# Fitting a minibinder to a YdhG-like domain

How can a helix complement a surface that mixes aromatic rings with positive charge? This site on a YdhG-like domain-containing protein from Microbacteriaceae presents tyrosines, histidines and a tryptophan, which can both pack and hydrogen-bond, alongside arginines. Every structure and effect described here is predicted, and none comes from measurement.

Target sequence: MTTETVDAYIDAAPPEVATVLRRLRETIHDALPEAGETVSYHMPTVTLSDGRRLTYYAGWKNHVALYAVYPLGGDLEEEVAPYRSGKDTLAFPLTKPVPYDLIARVLPRLVELHGARHP

Starting binder: SNNYKYASEDEIEKAKVIIASELDELEDLLEEAPPSIRARIERLISALEKSKVPENEEEIKKFRKLLKKVKKEIKELKKILKAMQ

A model of the two together, with the target as the first chain:
Amino acid sequence: MTTETVDAYIDAAPPEVATVLRRLRETIHDALPEAGETVSYHMPTVTLSDGRRLTYYAGWKNHVALYAVYPLGGDLEEEVAPYRSGKDTLAFPLTKPVPYDLIARVLPRLVELHGARHP
Amino acid sequence: SNNYKYASEDEIEKAKVIIASELDELEDLLEEAPPSIRARIERLISALEKSKVPENEEEIKKFRKLLKKVKKEIKELKKILKAMQ
Repeated sequence: MTTETVDAYIDAAPPEVATVLRRLRETIHDALPEAGETVSYHMPTVTLSDGRRLTYYAGWKNHVALYAVYPLGGDLEEEVAPYRSGKDTLAFPLTKPVPYDLIARVLPRLVELHGARHP
Repeated sequence: SNNYKYASEDEIEKAKVIIASELDELEDLLEEAPPSIRARIERLISALEKSKVPENEEEIKKFRKLLKKVKKEIKELKKILKAMQ
């Protein structure tokens, strides 16, 4: 059985997209050292230690995106507002610097909010 | 043009956004679900996970039909769980 992996997903992307995806993946796991990863519906998926899905990411021709990014509240929501796309998506155009330090702060907040919903 | 029209990147991304949302809702329902309806929720999750990325308009049509079915099922499951409270 061929198992989709995050490595295979990134390796199939165009080089400029793959570079950003590798940095994003690194940023995520540096911010969340206990997180796992899998592929859900053909998307890289960040998982909690119990296997629950936290967030998904994908690369596109002209941007990368994080999905399932529910409202963050407070100043952090104001900081991500320029990247909001639709309801629960953050989109980062490849024509601009990707704000890896901001993303690194989003991830622990997602874990915190996930914990509040699943006490 | 031919009988097959390729799916746009925008259409595929919109589909992935919906999938992520429906998977999240189904996992939340699974945590609340009594054993009598767990298998039903798990089958919906499996159906979403097994669906392929649509590559043409025919596959987008089938995919949208699946997403509509799952959305309808989520609404029904929410009613059932609320009635049990």

The 85-residue minibinder lays its first helix across the site, with further contacts from helix 2, helix 3 and the loop between them. Each mutant is made from, and compared with, the current lead, meaning the best design so far.

## 1. K62R

Could K62R give the binder a tighter hold on the target? No, the predicted hold stays similar. Neither lysine nor arginine makes a lasting target contact from this helix 3 position, and the charge is unchanged. The starting design remains the current lead.

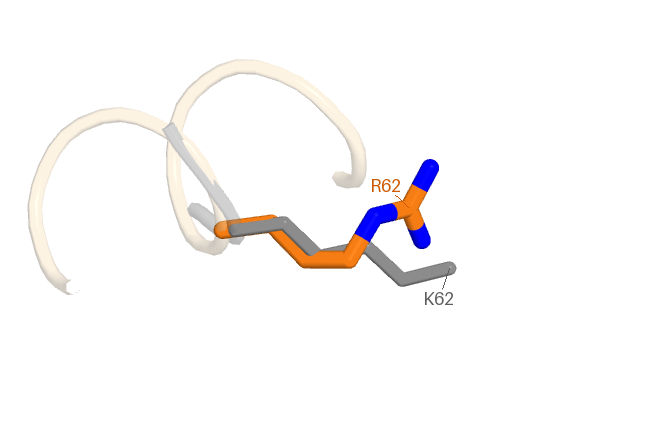
K62R, with the old side chain gray and the new one orange; target residues, blue in close-ups, are too distant to appear. Here and below, any dashes link polar atoms that lie close in one sampled model; the text follows the consensus of the predictions, so the two can differ.

## 2. E13I + E49Q

Is there any binding benefit from E13I + E49Q? None: the pair is a large predicted liability. In the current lead, Glu13 on helix 1 hydrogen-bonds to the target's Trp60, His63 and Tyr67, while Glu49 on helix 2 forms a salt bridge with target Arg53. Isoleucine cannot supply those hydrogen bonds, and glutamine lacks the charge. The mutant cannot be placed reliably on the target, and either swap could be responsible.

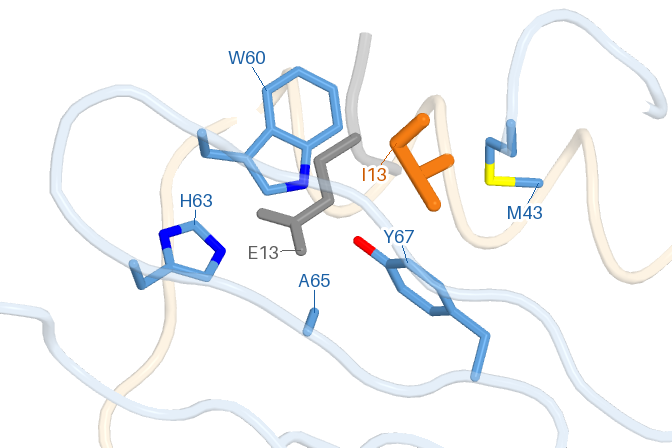
E13I with target Met43, Trp60, His63, Ala65 and Tyr67.

## 3. E49K + F63Y

What's the verdict on E49K + F63Y? Unfavorable, with weaker predicted binding. Binder Lys49 loses glutamate's contacts with target Ser40, Tyr41 and Arg53, perhaps repelled by the arginine. On helix 3, Tyr63 gives up phenylalanine's packing against target Tyr41. Contacts also shift along helix 1, and the cost cannot be assigned to one swap.

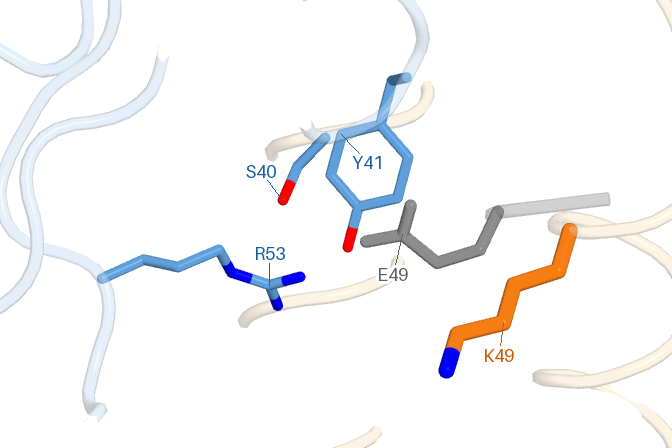
E49K with target Ser40, Tyr41 and Arg53.

## 4. I19V + S51A

Does I19V + S51A sacrifice binding strength? No, predicted strength improves. On helix 1, the smaller Val19 still rests against target Tyr41. In the binder's loop, Ala51 only grazes target Tyr41 and His42, whereas serine made a backbone hydrogen bond to His42. These contacts do not explain the gain or show which swap provides it. Both join the current lead.

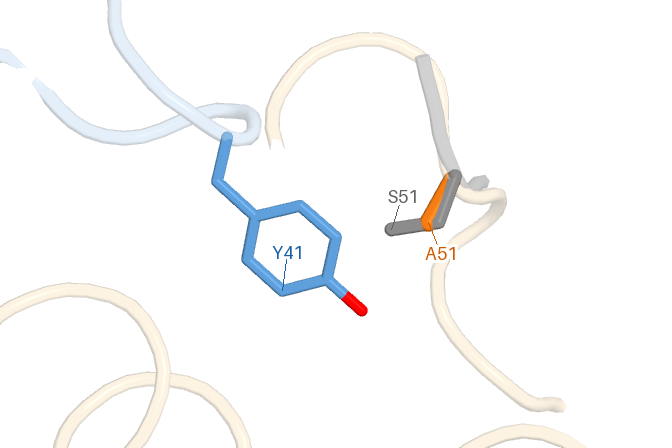
S51A beside target Tyr41.

## 5. E13K

Would E13K hurt how this binder sticks to the target? Yes, it is predicted to hurt badly. Binder Lys13 lies against target Trp60 and His63 but makes none of glutamate's hydrogen bonds. A carboxylate can accept bonds from ring NH and OH groups, while charged lysine only donates, a likely reason for the loss.

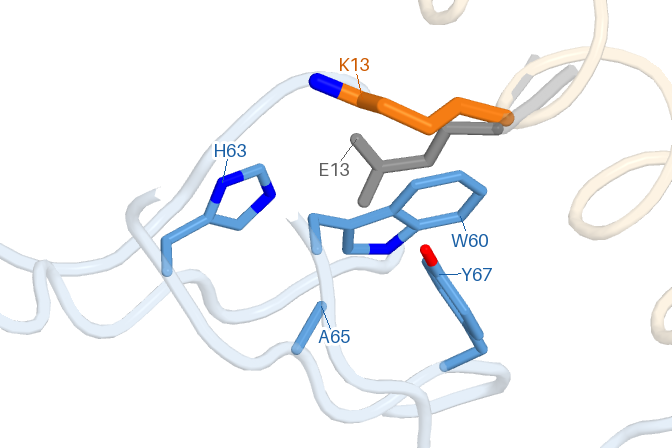
E13K with target Trp60, His63, Ala65 and Tyr67.

## 6. E9W + V19L

If we swap in E9W + V19L, does the binder hold on any differently? Yes, it loses much of its predicted hold. In the current lead, Glu9 on helix 1 touches target Trp60 and Lys61 and hydrogen-bonds to the latter's backbone, while Val19 meets target Tyr41. Both swaps add bulk, so crowding is plausible, but the mutant yields no dependable bound arrangement to inspect.

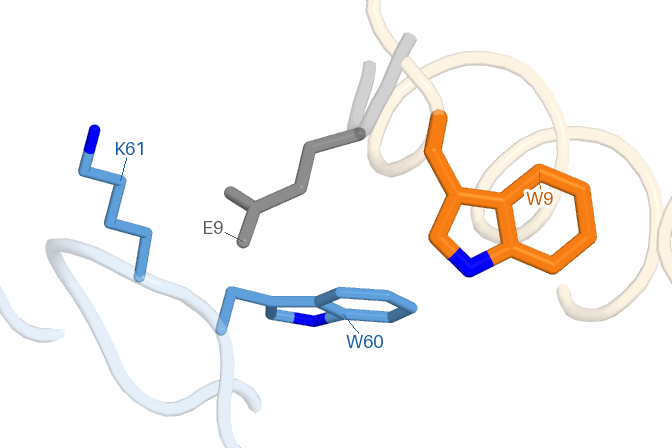
E9W with target Trp60 and Lys61.

## 7. F63I

Could F63I tighten the binder's hold on the target? Yes, the modelled hold is tighter. Isoleucine on helix 3 packs against target Tyr41, as phenylalanine did. A smaller aliphatic side chain may fit more comfortably beside that ring, although the contacts alone do not show why. The current lead now carries I19V + S51A + F63I.

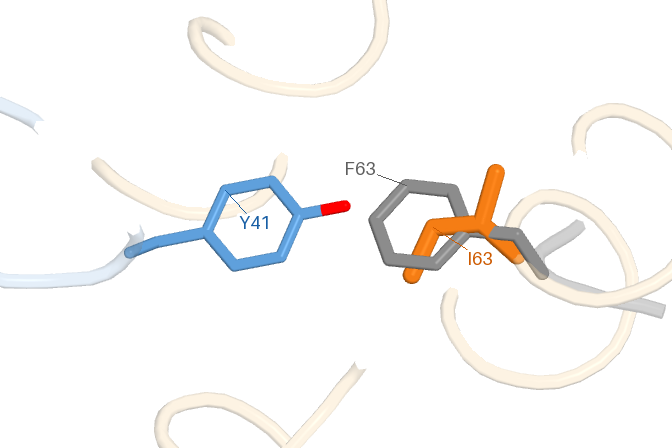
F63I beside target Tyr41.

## 8. V17L

Does V17L bring any binding benefit? None, and the predicted penalty is large. Both valine and leucine contact target Tyr67 from helix 1, so no lost partner accounts for the result. Leucine's extra length may keep the helix from settling closely.

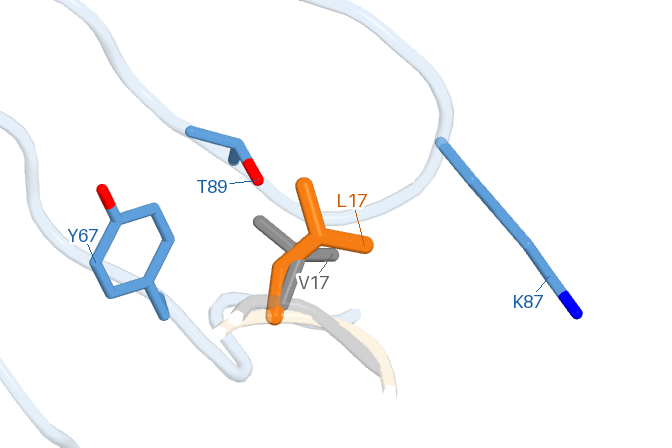
V17L with target Tyr67, Lys87 and Thr89.

## 9. E13R

What's the verdict on E13R? Strongly unfavorable, with far weaker predicted binding. Binder Arg13 retains packing against target Trp60 but loses the hydrogen bonds to Trp60, His63 and Tyr67. Like lysine, it puts a long, positive donor where the target appears to prefer an acceptor.

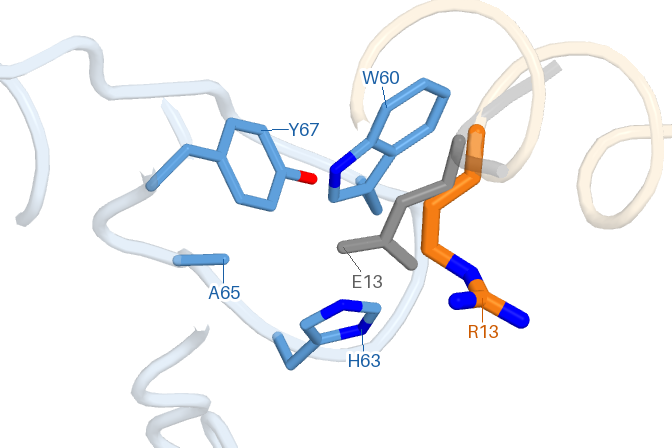
E13R with target Trp60, His63, Ala65 and Tyr67.

## 10. E13A

Does E13A sacrifice binding strength? Yes, a great deal of predicted strength is lost. The binder adopts a different pose, with Ala13 against target Met43 and Tyr67 and glutamate's hydrogen bonds gone. Alanine adds neither bulk nor positive charge, which suggests that removing glutamate's interactions is costly in itself.

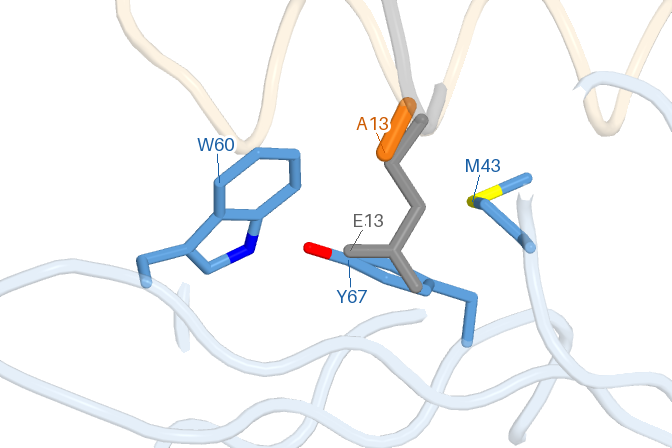
E13A, with the old binder laid onto the new pose, near target Met43, Trp60 and Tyr67.

## 11. V19L

Would V19L hurt how the binder sticks? Yes, the expected harm is severe. Leu19 still meets target Tyr41, but the binder's loop residue Val53 no longer does, and its Glu27 loses a hydrogen bond to the backbone of target Arg53. A new contact between binder Val17 and target Lys87 does not compensate. Leucine's shape may disturb the packing around Tyr41.

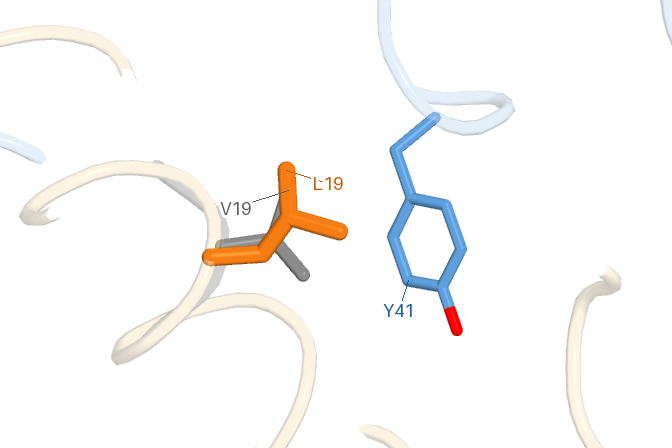
V19L beside target Tyr41.

## 12. A20L

If we swap in A20L, does the binder hold the target any differently? Not really; the computed hold is about the same. Alanine on helix 1 touches target Tyr56, and leucine also reaches Ser40 and Met43. Among other shifts, binder Asp24 trades its hydrogen bond to target Tyr70 for a salt bridge with Arg53, and binder Lys16 leaves target Trp60. Gains and losses may cancel, and the current lead keeps Ala20.

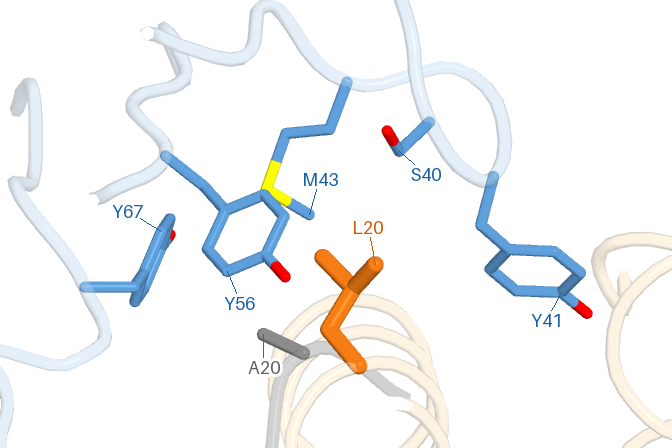
A20L with target Ser40, Tyr41, Met43, Tyr56 and Tyr67.

## 13. E9I

Could E9I give the binder a tighter hold? No, the predicted hold is looser. Binder Ile9 still leans on target Trp60, but its hydrocarbon side chain cannot reproduce glutamate's hydrogen bond to the backbone of target Lys61. Packing alone seems an incomplete substitute.

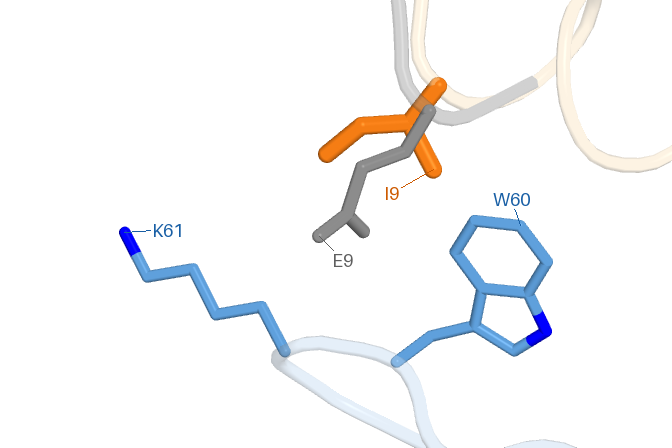
E9I with target Trp60 and Lys61.

## 14. E13D

Is there any binding benefit from E13D? None: it is a major computed liability. Binder Asp13 touches target Trp60 and Tyr67 but hydrogen-bonds only to Tyr67. Binder Lys16 also loses its bond to the backbone of target His42. Aspartate has glutamate's charge on a chain one methylene shorter, so reach appears essential here.

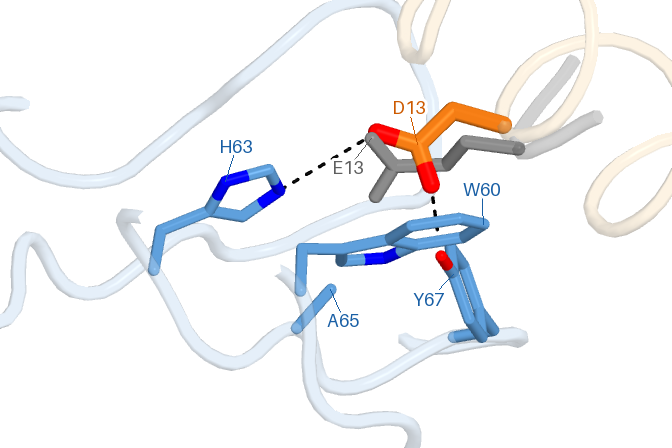
E13D with target Trp60, His63, Ala65 and Tyr67.

## 15. E27D

What's the verdict on E27D? Favorable: predicted binding improves. Asp27 on helix 1 keeps the salt bridge with target Arg53, while shedding glutamate's packing against Arg52 and Arg53 and its bond to the Arg53 backbone. Those losses do not explain an improvement, though a shorter acid may give up less freedom on pairing. E27D joins the current lead.

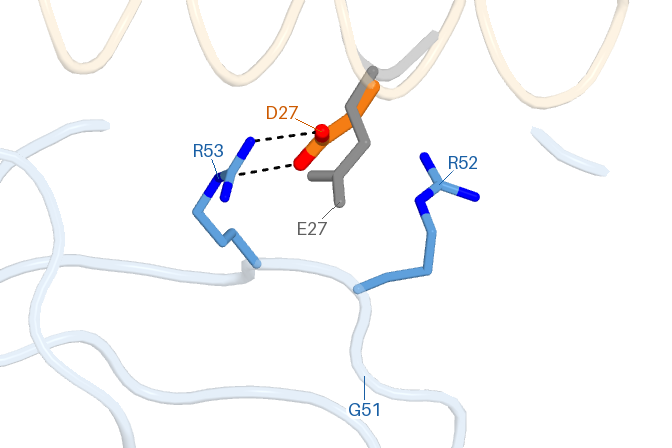
E27D with target Gly51, Arg52 and Arg53.

## 16. E32K

Does E32K sacrifice binding strength? No, predicted strength is roughly preserved. Neither side chain engages the target consistently from this helix 1 position, which probably explains why reversing the charge is tolerated. The current lead keeps Glu32.

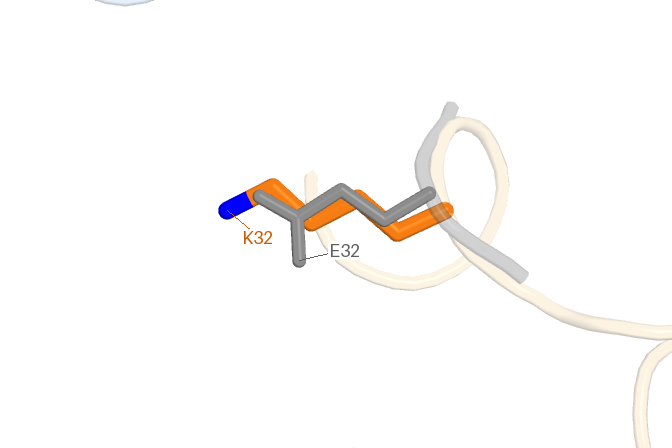
E32K, with no target residue near enough to draw.

## 17. E9V + S21N

Would E9V + S21N hurt how the binder sticks? Yes, the pair is predicted to hurt. Binder Val9 keeps contact with target Trp60 but loses the packing and backbone hydrogen bond at Lys61. Further along helix 1, serine only brushed target Tyr70, and Asn21 merely skims Ala68, Tyr70 and Asp88. The resemblance to E9I points toward the missing bond, though this mutant does not separate the swaps.

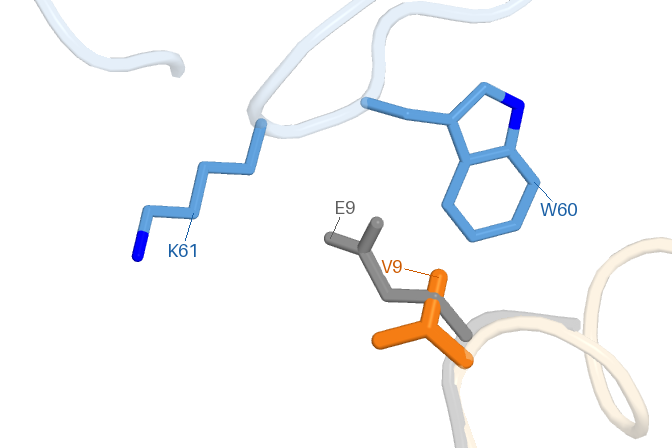
E9V with target Trp60 and Lys61.

## 18. I12Y + A20F

If we swap in I12Y + A20F, does the binder hold on any differently? Yes, its modelled hold drops sharply. On helix 1, Tyr12 contacts target Trp60 as isoleucine did, and Phe20 reaches target Met43 and Tyr67 as well as alanine's partner, Tyr56. The new rings may crowd an already aromatic surface, but neither can be blamed alone.

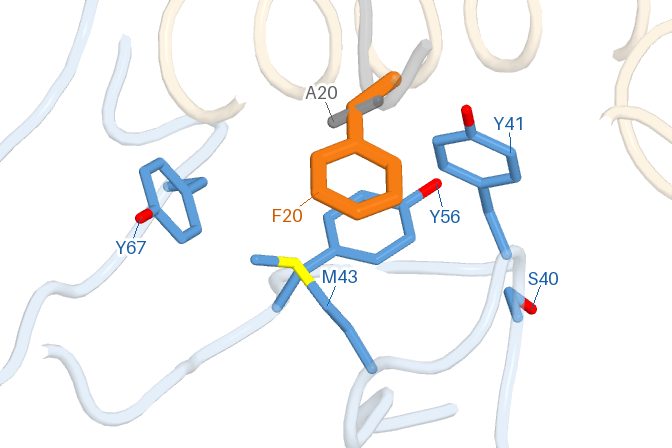
A20F with target Ser40, Tyr41, Met43, Tyr56 and Tyr67.

## What this target wants from a binder

The best design carries I19V + E27D + S51A + F63I. It is predicted to bind far better than the starting design, and its interface is modelled with confidence.

Final binder: SNNYKYASEDEIEKAKVIVASELDELDDLLEEAPPSIRARIERLISALEKAKVPENEEEIKKIRKLLKKVKKEIKELKKILKAMQ

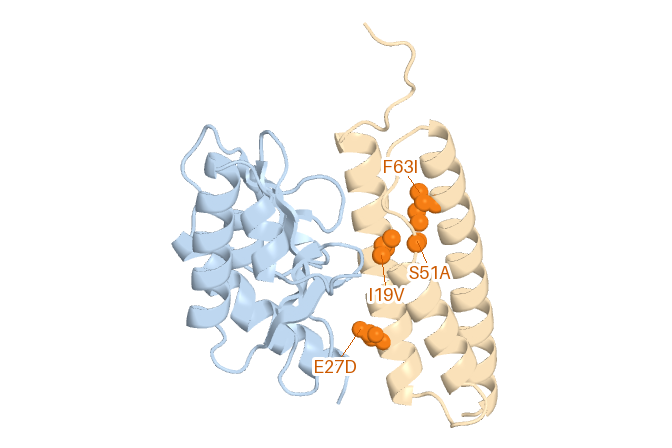
The final complex, with the target pale blue, the binder pale orange and side chains that differ from the start as orange spheres.

The predictions favor an interface carried by helix 1, with glutamate at binder position 13 reaching target Trp60, His63 and Tyr67. Lysine, arginine, alanine and even aspartate fare far worse there. Glutamate is also preferred at binder position 9, where it bonds to the backbone of target Lys61. Nearby, binder Ile12 and Lys16 pack against target Trp60.

Around target Tyr41 and Tyr67, the predictions favor compact hydrophobic side chains: the binder's Val17 and Val19, and isoleucine over phenylalanine at 63, although Ile63 has no steady target contact in the final complex. Binder Ala51 is supported only together with Val19, and position 20 accepts alanine or leucine.

Further along helix 1, the favored design presents acids. Its Asp24 bonds to target Tyr56 and Tyr70, its Asp28 and Glu31 engage target Arg52 and His118, and its Asp27 joins Glu49 from helix 2 at target Arg53. On the binder, the predictions argue against replacing Glu9 or Glu13, placing leucine at 17 or 19, or adding aromatic rings at 12 and 20 together. Replacing Glu49 also looks risky, though it is tested only alongside other swaps.